# Nanobody mutations at the surface of an FeS cluster biogenesis protein

Target, an FeS cluster biogenesis domain-containing protein from Gammaproteobacteria: MTVQTFQPGQVTLNLTEAANQQALREIQRANATGIRLDLDESGCSGFMYTLDFVEEPKDGDKLFEIDGVNLYVPEKWLPMLNGLVIDYVTEGVNSLFKFRNPNATGECGCGESFTVDDV

Starting nanobody: EVQLVESGGGLVQPGGSLTLSCAASGSISKDSVNAWYRQAPGKKRELVAGISVEGVPVYADSVKGRFTISRDNAKNSVYLQMNSLRAEDTAVYYCAVLDNDYQPIPHWGQGTLVTVSS

Computed backbone of the complex, before any changes:
Amino acid sequence: MTVQTFQPGQVTLNLTEAANQQALREIQRANATGIRLDLDESGCSGFMYTLDFVEEPKDGDKLFEIDGVNLYVPEKWLPMLNGLVIDYVTEGVNSLFKFRNPNATGECGCGESFTVDDV
Amino acid sequence: EVQLVESGGGLVQPGGSLTLSCAASGSISKDSVNAWYRQAPGKKRELVAGISVEGVPVYADSVKGRFTISRDNAKNSVYLQMNSLRAEDTAVYYCAVLDNDYQPIPHWGQGTLVTVSS
Repeated sequence: MTVQTFQPGQVTLNLTEAANQQALREIQRANATGIRLDLDESGCSGFMYTLDFVEEPKDGDKLFEIDGVNLYVPEKWLPMLNGLVIDYVTEGVNSLFKFRNPNATGECGCGESFTVDDV
Repeated sequence: EVQLVESGGGLVQPGGSLTLSCAASGSISKDSVNAWYRQAPGKKRELVAGISVEGVPVYADSVKGRFTISRDNAKNSVYLQMNSLRAEDTAVYYCAVLDNDYQPIPHWGQGTLVTVSS
């Protein structure tokens, strides 16, 4: 068997311990099976992360199992997310997921979106 | 602006050990992560390890138990201890800073080559 095509396993996604533990709590609280990371093409001609707790993947999603967390990502976004580190941090009075993307090349002036050079 | 300089790459035998260093200059956000990424020929770049300013590490599954990341905040430096090296660890290793304020642009070093060969 010749494997000339890129395997899905060449794209890696990562969760910090804090993000992993928080994701497990949120999945249980929502009676979900996993989390779904999507990108929204909005704002200043960039991309914004969305994170939902879901019972099942949508068509075109790929599953990544990371330390007990099921993470669903639309396959079309994987080139833009390779090597992403999903973190969970406290900023002031809020705790929230953060998306530390090694592929990001800029952000819009509003600070809510990112861009990439080549996907 | 942050500048990153890697060192410590080289040729090593399977089962051997190597320490990579990354010295950073400039200001680094308190909620950033210093990371090592690697890219082997024909493969996409992947996370190896990261460490927060508080010293909390993250590892790729492929290196857990073999690699240890550490940081020295006083020297603004990050280290990757690589033990039990295997041929599949052969890659160019890049130091990076992943800042999370408005998801700003990551900062990259120039890379250091690690070759694991008998």

The site covers target strand residues V85, D87, V89, K98 and R100, the stretch from N14 to A18 where a loop enters a helix, and loops around G83 and beyond N101. The binder meets it with all three CDR loops and part of its framework. Numbering is sequential along each chain and follows no antibody scheme.

All structures and changes in binding here are computed, and none has been checked by experiment. Each step mutates the best design so far, initially the starting nanobody, and is compared with it.

Step 1. What do S32R in CDR1 and L98D in CDR3 do together? Prediction: the pair is expected to impair binding. Binder S32 only grazes target R100, while L98 rests against target R100 and P102. The variant cannot be placed reliably, so its contacts are unknown. Putting a charge where leucine makes nonpolar contact may be costly, but either mutation could be responsible.

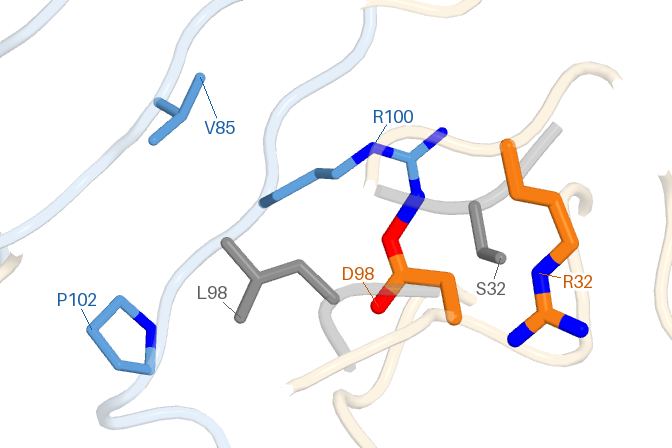
S32R and L98D, with old side chains in gray, new ones in orange, and target V85, R100 and P102 in blue. Each close-up shows one of several predicted models, with close polar atoms joined by dashes; a bond that most other predictions lack is treated as absent in the text.

Step 2. How does V33P in CDR1 fare? Prediction: it comes out behind. The valine lies against target R100, and the proline variant has no dependable pose. Proline restricts the backbone and lacks an amide hydrogen, so it may distort this end of the loop.

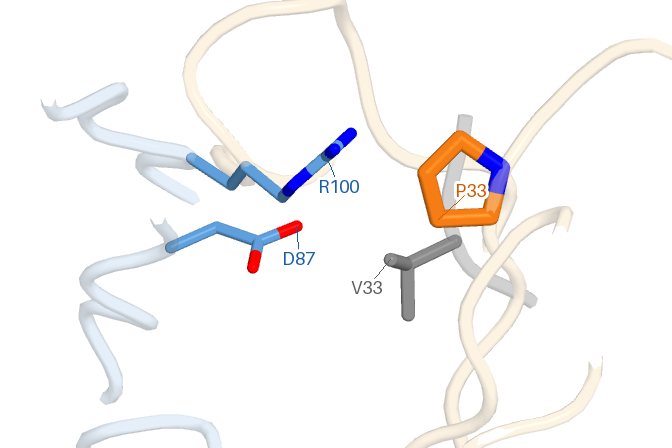
V33P overlaid on the earlier pose, beside target D87 and R100.

Step 3. What follows from V33L, V58D and Q103F, one in each CDR? Prediction: the variant is expected to be a weaker binder. Beforehand, binder V33 touches target R100, V58 touches target T16, and Q103 hydrogen-bonds to target Y49. Phenylalanine cannot make that side-chain bond, and aspartate brings charge to a valine contact. With the new arrangement uncertain, no single cause stands out.

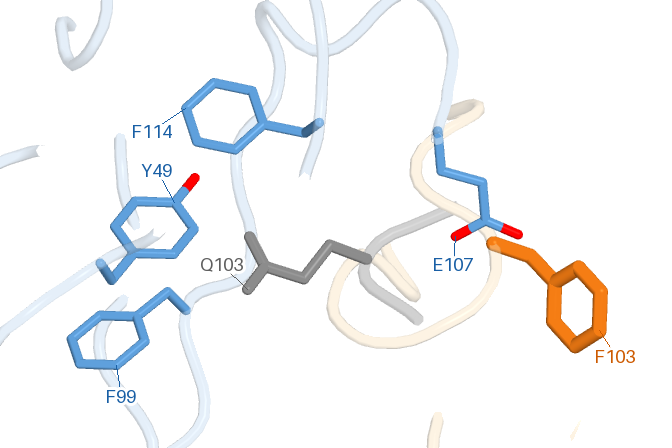
Q103F overlaid on the earlier pose, among target Y49, F99, E107 and F114.

Step 4. What about N100F with Q103T, both in CDR3? Prediction: the combination is computed to be unfavorable. Binder N100 sits against target K98 and R100, and Q103 against target Y49. Threonine may be too short to reach that tyrosine, though there is no trustworthy model of the variant in which to check.

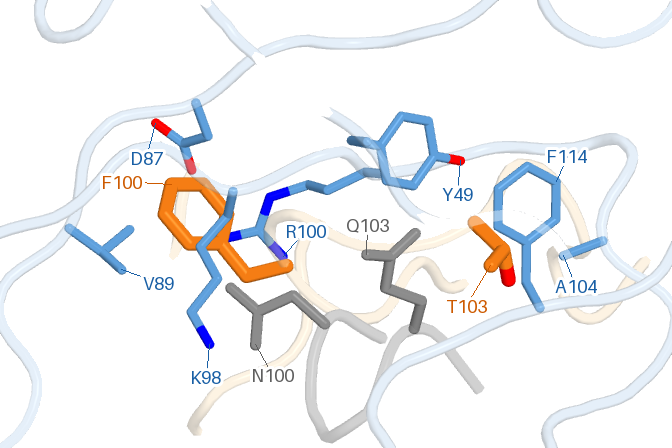
N100F and Q103T overlaid on the earlier pose, near target Y49, K98, R100 and F114.

Step 5. What does N100F do alone? Prediction: this variant is expected to bind more weakly. A rigid aromatic ring replaces the small amide beside target K98 and R100, and the binder's placement becomes uncertain. The previous setback therefore need not depend on Q103T, although the contacts do not reveal why phenylalanine fares poorly.

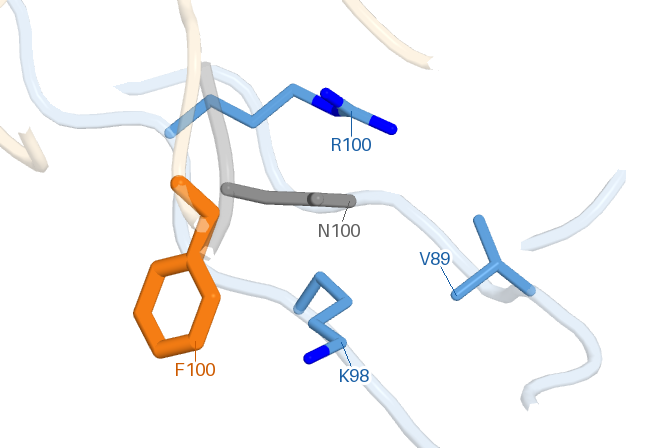
N100F overlaid on the earlier pose, with target V89, K98 and R100.

Step 6. What does V33L do alone? Prediction: it comes out far ahead and becomes the best design so far. Leucine keeps the contact with target R100 and also reaches target V85, suggesting that its extra carbon fills a nonpolar space over the strands. Elsewhere, binder D99 gains contact with target R100, while K44 leaves target F6 and N100 leaves target K98. The setback in step 3 thus seems to involve V58D, Q103F or both.

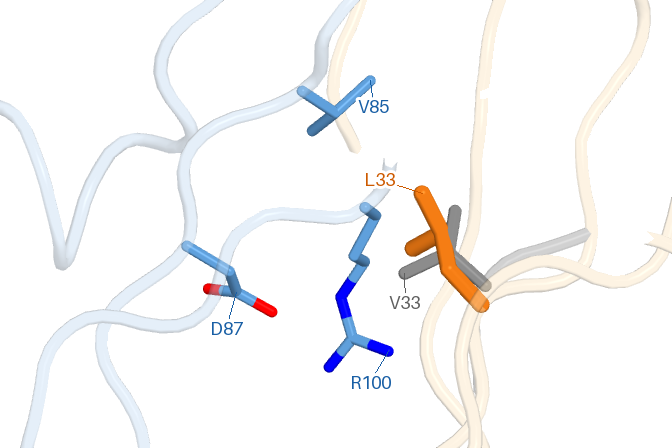
V33L with target V85, D87 and R100.

Step 7. With L33 in place, how do D31S in CDR1 and V58S in CDR2 fare? Prediction: they are expected to impair binding severely. Binder D31 lies near the like charge of target E91, but it also forms a salt bridge with target K98 and a backbone hydrogen bond to target R100. Serine cannot supply that bridge, and at 58 it offers target T16 less nonpolar surface. These losses may outweigh any relief from repulsion, though the variant's pose is unresolved.

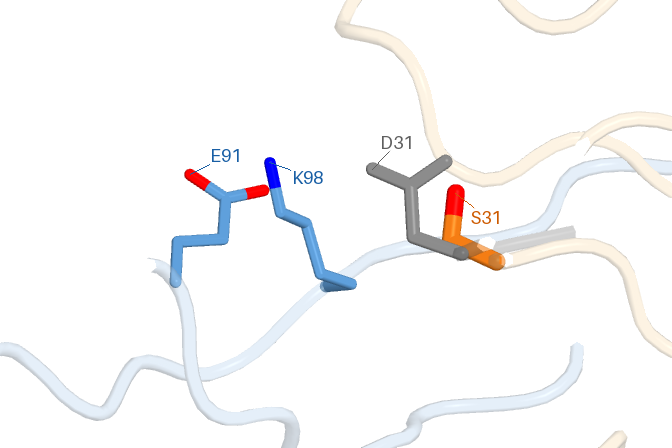
D31S with target E91 and K98.

Step 8. What happens with V56S and P57I in CDR2, plus P106V in CDR3? Prediction: the variant is expected to bind more tightly, and all three are carried forward. Neither old CDR2 residue has a steady target contact. Now S56 hydrogen-bonds to the backbone of target E17 and A18, and I57 makes a backbone-to-backbone bond with target E17. A small hydroxyl suits the start of a helix, and replacing proline frees a backbone amide. V106 keeps contact with target P102 but loses A104. Other contacts shift too, so the gain belongs to the set.

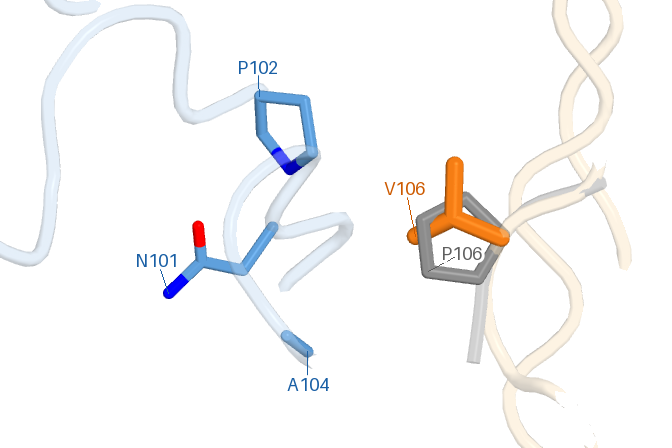
P106V beside target N101, P102 and A104.

Step 9. How does L33A in CDR1 combine with N100W in CDR3? Prediction: the pair falls far behind. Before the change, binder L33 spans target V85 and R100, and N100 hydrogen-bonds to target R100 and the backbone of target F99. No reliable pose emerges afterward. Alanine is probably too short to cover the same surface, and tryptophan may disrupt the bonds, but this step cannot separate the two.

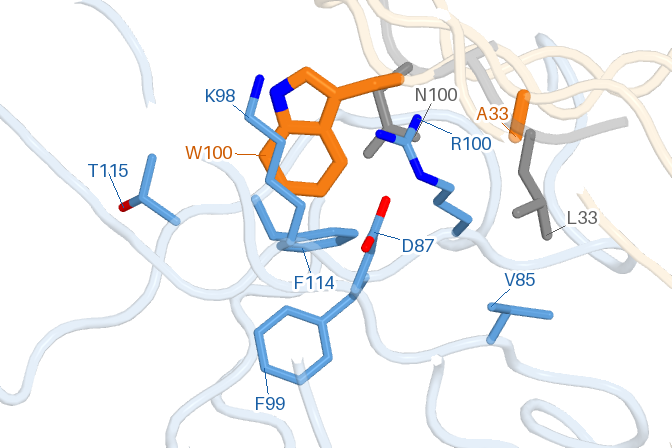
L33A and N100W among target V85, K98, F99 and R100.

Step 10. What is the effect of S32Q in CDR1 with L98Q in CDR3? Prediction: it is computed to be strongly unfavorable. Either residue at binder position 32 only brushes target R100. Binder L98 lies along target R100, N101 and P102, whereas Q98 retains only R100. Binder D31 also loses its packing against target K98, and N100 its bond to target F99. A polar amide plausibly suits the proline surface less well than leucine, although S32Q may contribute.

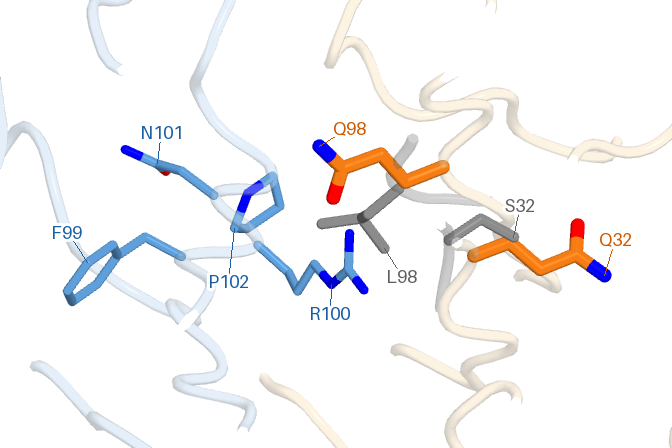
S32Q and L98Q with target F99, R100, N101 and P102.

Step 11. What comes of L33N in CDR1 with S56V and I57T in CDR2? Prediction: a much weaker binder is expected. Asparagine puts a polar group where leucine meets target V85, and valine lacks the hydroxyl that bonds to target E17 and A18. Threonine could in principle keep the backbone bond of binder I57. These are inferences from the old contacts, since the new complex is poorly defined.

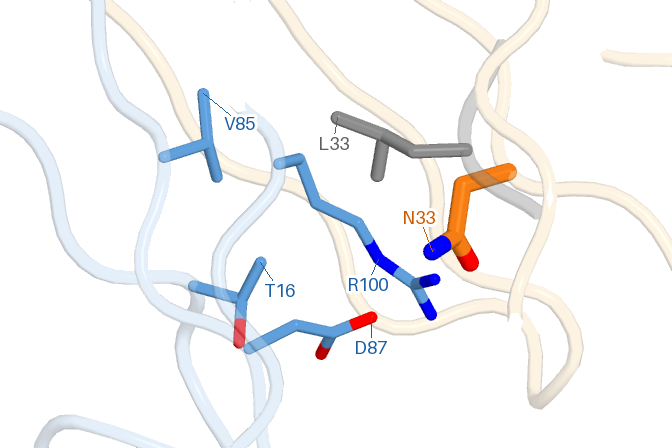
L33N overlaid on the earlier pose, near target T16, V85, D87 and R100.

Step 12. How do S32W in CDR1 and L98Y and I105K in CDR3 fare? Prediction: they come out far behind. W32 makes only glancing contact with target R100, as serine does, and Y98 touches the same target residues as leucine. The clearest difference is at binder 105, where isoleucine lies against target A104, G106 and E107 but lysine finds no steady partner. Binder R45 and N100 also lose hydrogen bonds, to target N103 and F99 respectively. Lost packing may explain the drop, as may strain from the larger rings.

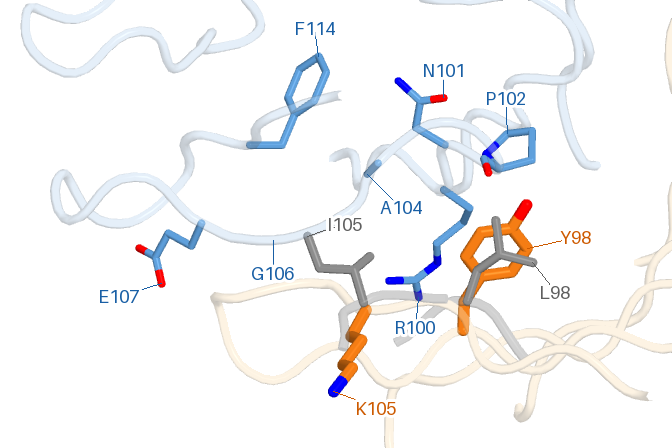
L98Y and I105K near target R100, P102, A104, G106 and E107.

Step 13. What do E54D in CDR2 and P104N in CDR3 do together? Prediction: they are expected to improve binding, and both join the best design so far. D54, like the glutamate, touches target V89 and bonds to the backbone of target T90. Binder P104 has no lasting contact, but N104 hydrogen-bonds to the backbone of target S113 and rests against target F114. Binder S52 also gains a bond to target D87, while I105 leaves target G106. The new CDR3 contacts, a closer CDR2 fit or both could account for the gain.

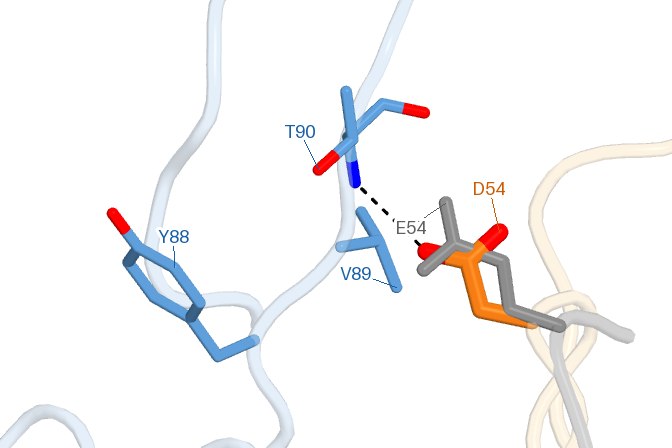
E54D beside target Y88, V89 and T90.

Step 14. What about D54Q and I57E in CDR2 with Y102T in CDR3? Prediction: the variant is expected to bind much more weakly. Beforehand, binder D54 engages target V89 and T90, I57 bonds to target E17, and Y102 skims target G111. Glutamine changes both length and charge at 54, and E57 might repel target E17. The modelled placement is too uncertain to test either idea.

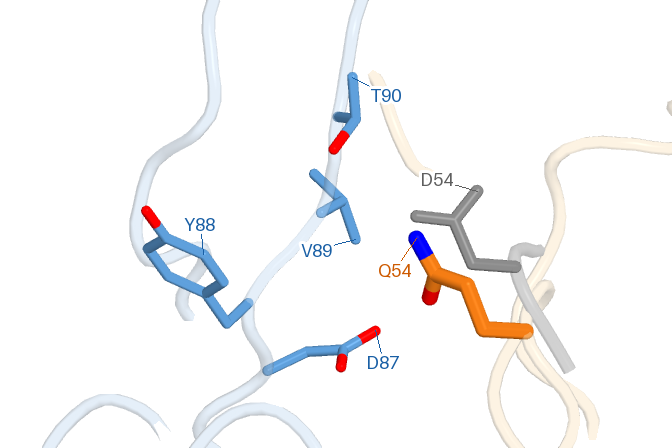
D54Q with target D87, Y88, V89 and T90.

Step 15. What does S56V in CDR2 do alone? Prediction: it is computed to be highly unfavorable. Valine touches target T16 but gives up the hydrogen bonds to the backbone of target E17 and A18. Binder S52 also loses target D87, and D54 loses target V89 and T90. This single mutation suggests that the serine hydroxyl holds much of CDR2 in position.

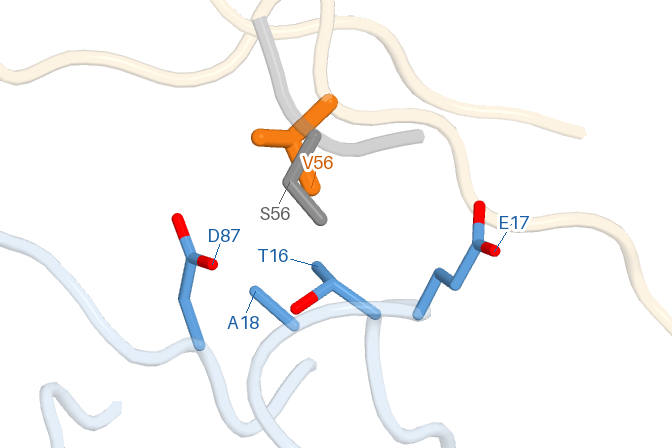
S56V with target T16, E17, A18 and D87.

Step 16. What follows from S32A in CDR1 with S52R and I57D in CDR2? Prediction: the set lands far behind. Binder S32 has little contact to lose, whereas S52 bonds to target D87 and I57 to target E17. Arginine complements that aspartate in charge but may not fit in a serine's space, and D57 could repel target E17. Without a credible pose, the cause stays open.

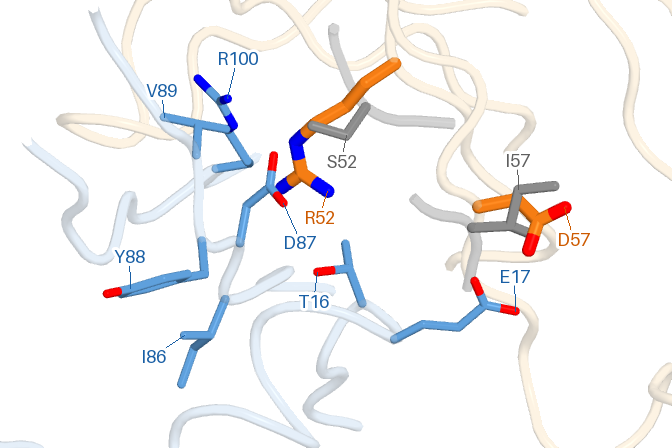
S52R and I57D overlaid on the earlier pose, near target T16, E17, D87 and V89.

Step 17. What does N100W in CDR3 do alone? Prediction: binding is expected to stay about the same, and the mutation is not kept. Asparagine lies against target R100, while tryptophan instead meets target Y49, K98 and E112, apparently an even trade. Bulk alone therefore does not explain the N100F result. L33A also becomes the likelier cause in step 9, although the surrounding designs differ.

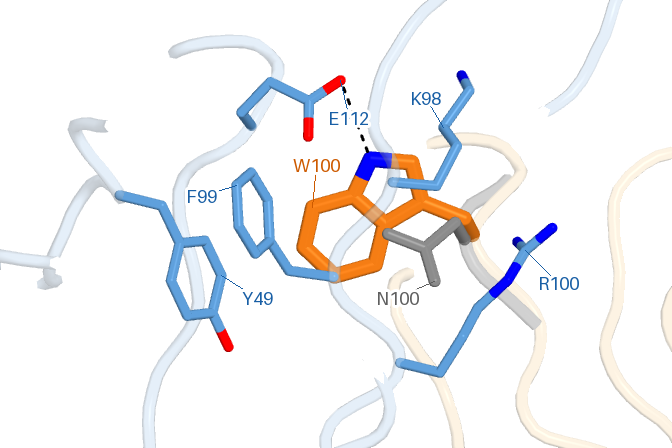
N100W among target Y49, K98, F99, R100 and E112.

The best design overall comes from step 13 and carries V33L, E54D, V56S, P57I, P104N and P106V. It comes out far ahead of the start in the prediction, and its interface is modelled with confidence.

Final nanobody: EVQLVESGGGLVQPGGSLTLSCAASGSISKDSLNAWYRQAPGKKRELVAGISVDGSIVYADSVKGRFTISRDNAKNSVYLQMNSLRAEDTAVYYCAVLDNDYQNIVHWGQGTLVTVSS

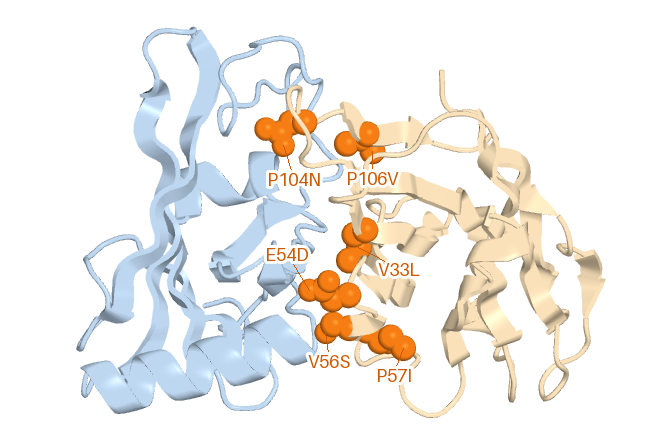
The whole final complex, with the target in pale blue, the binder in pale orange and side chains that differ from the start as orange spheres.

Against this target, the predictions favor nonpolar cover over target V85, R100 and P102, bordered by short polar side chains that bond to exposed backbone. The firmest evidence is for leucine at binder 33, long enough to reach target V85, and serine at binder 56, bonded to target E17 and A18. Grouped mutations give less direct support to binder L98 and V106 against target P102, D31 paired with target K98 and R100, S52 and D54 along the target strand from D87 to T90, I57 and V58 beside target T16 and E17, and N104 at target S113 and F114. Binder framework residues Y37, R45, L47, K64 and W108 complete the modelled interface, but their roles are untested.

The predictions disfavor proline at binder 33, valine at 56 and, in the starting design, phenylalanine at 100. With less certainty, they also argue against small or polar residues at 33, polar replacements at 58 and 98, acids at 57, lysine at 105, and giving up the charge at 31.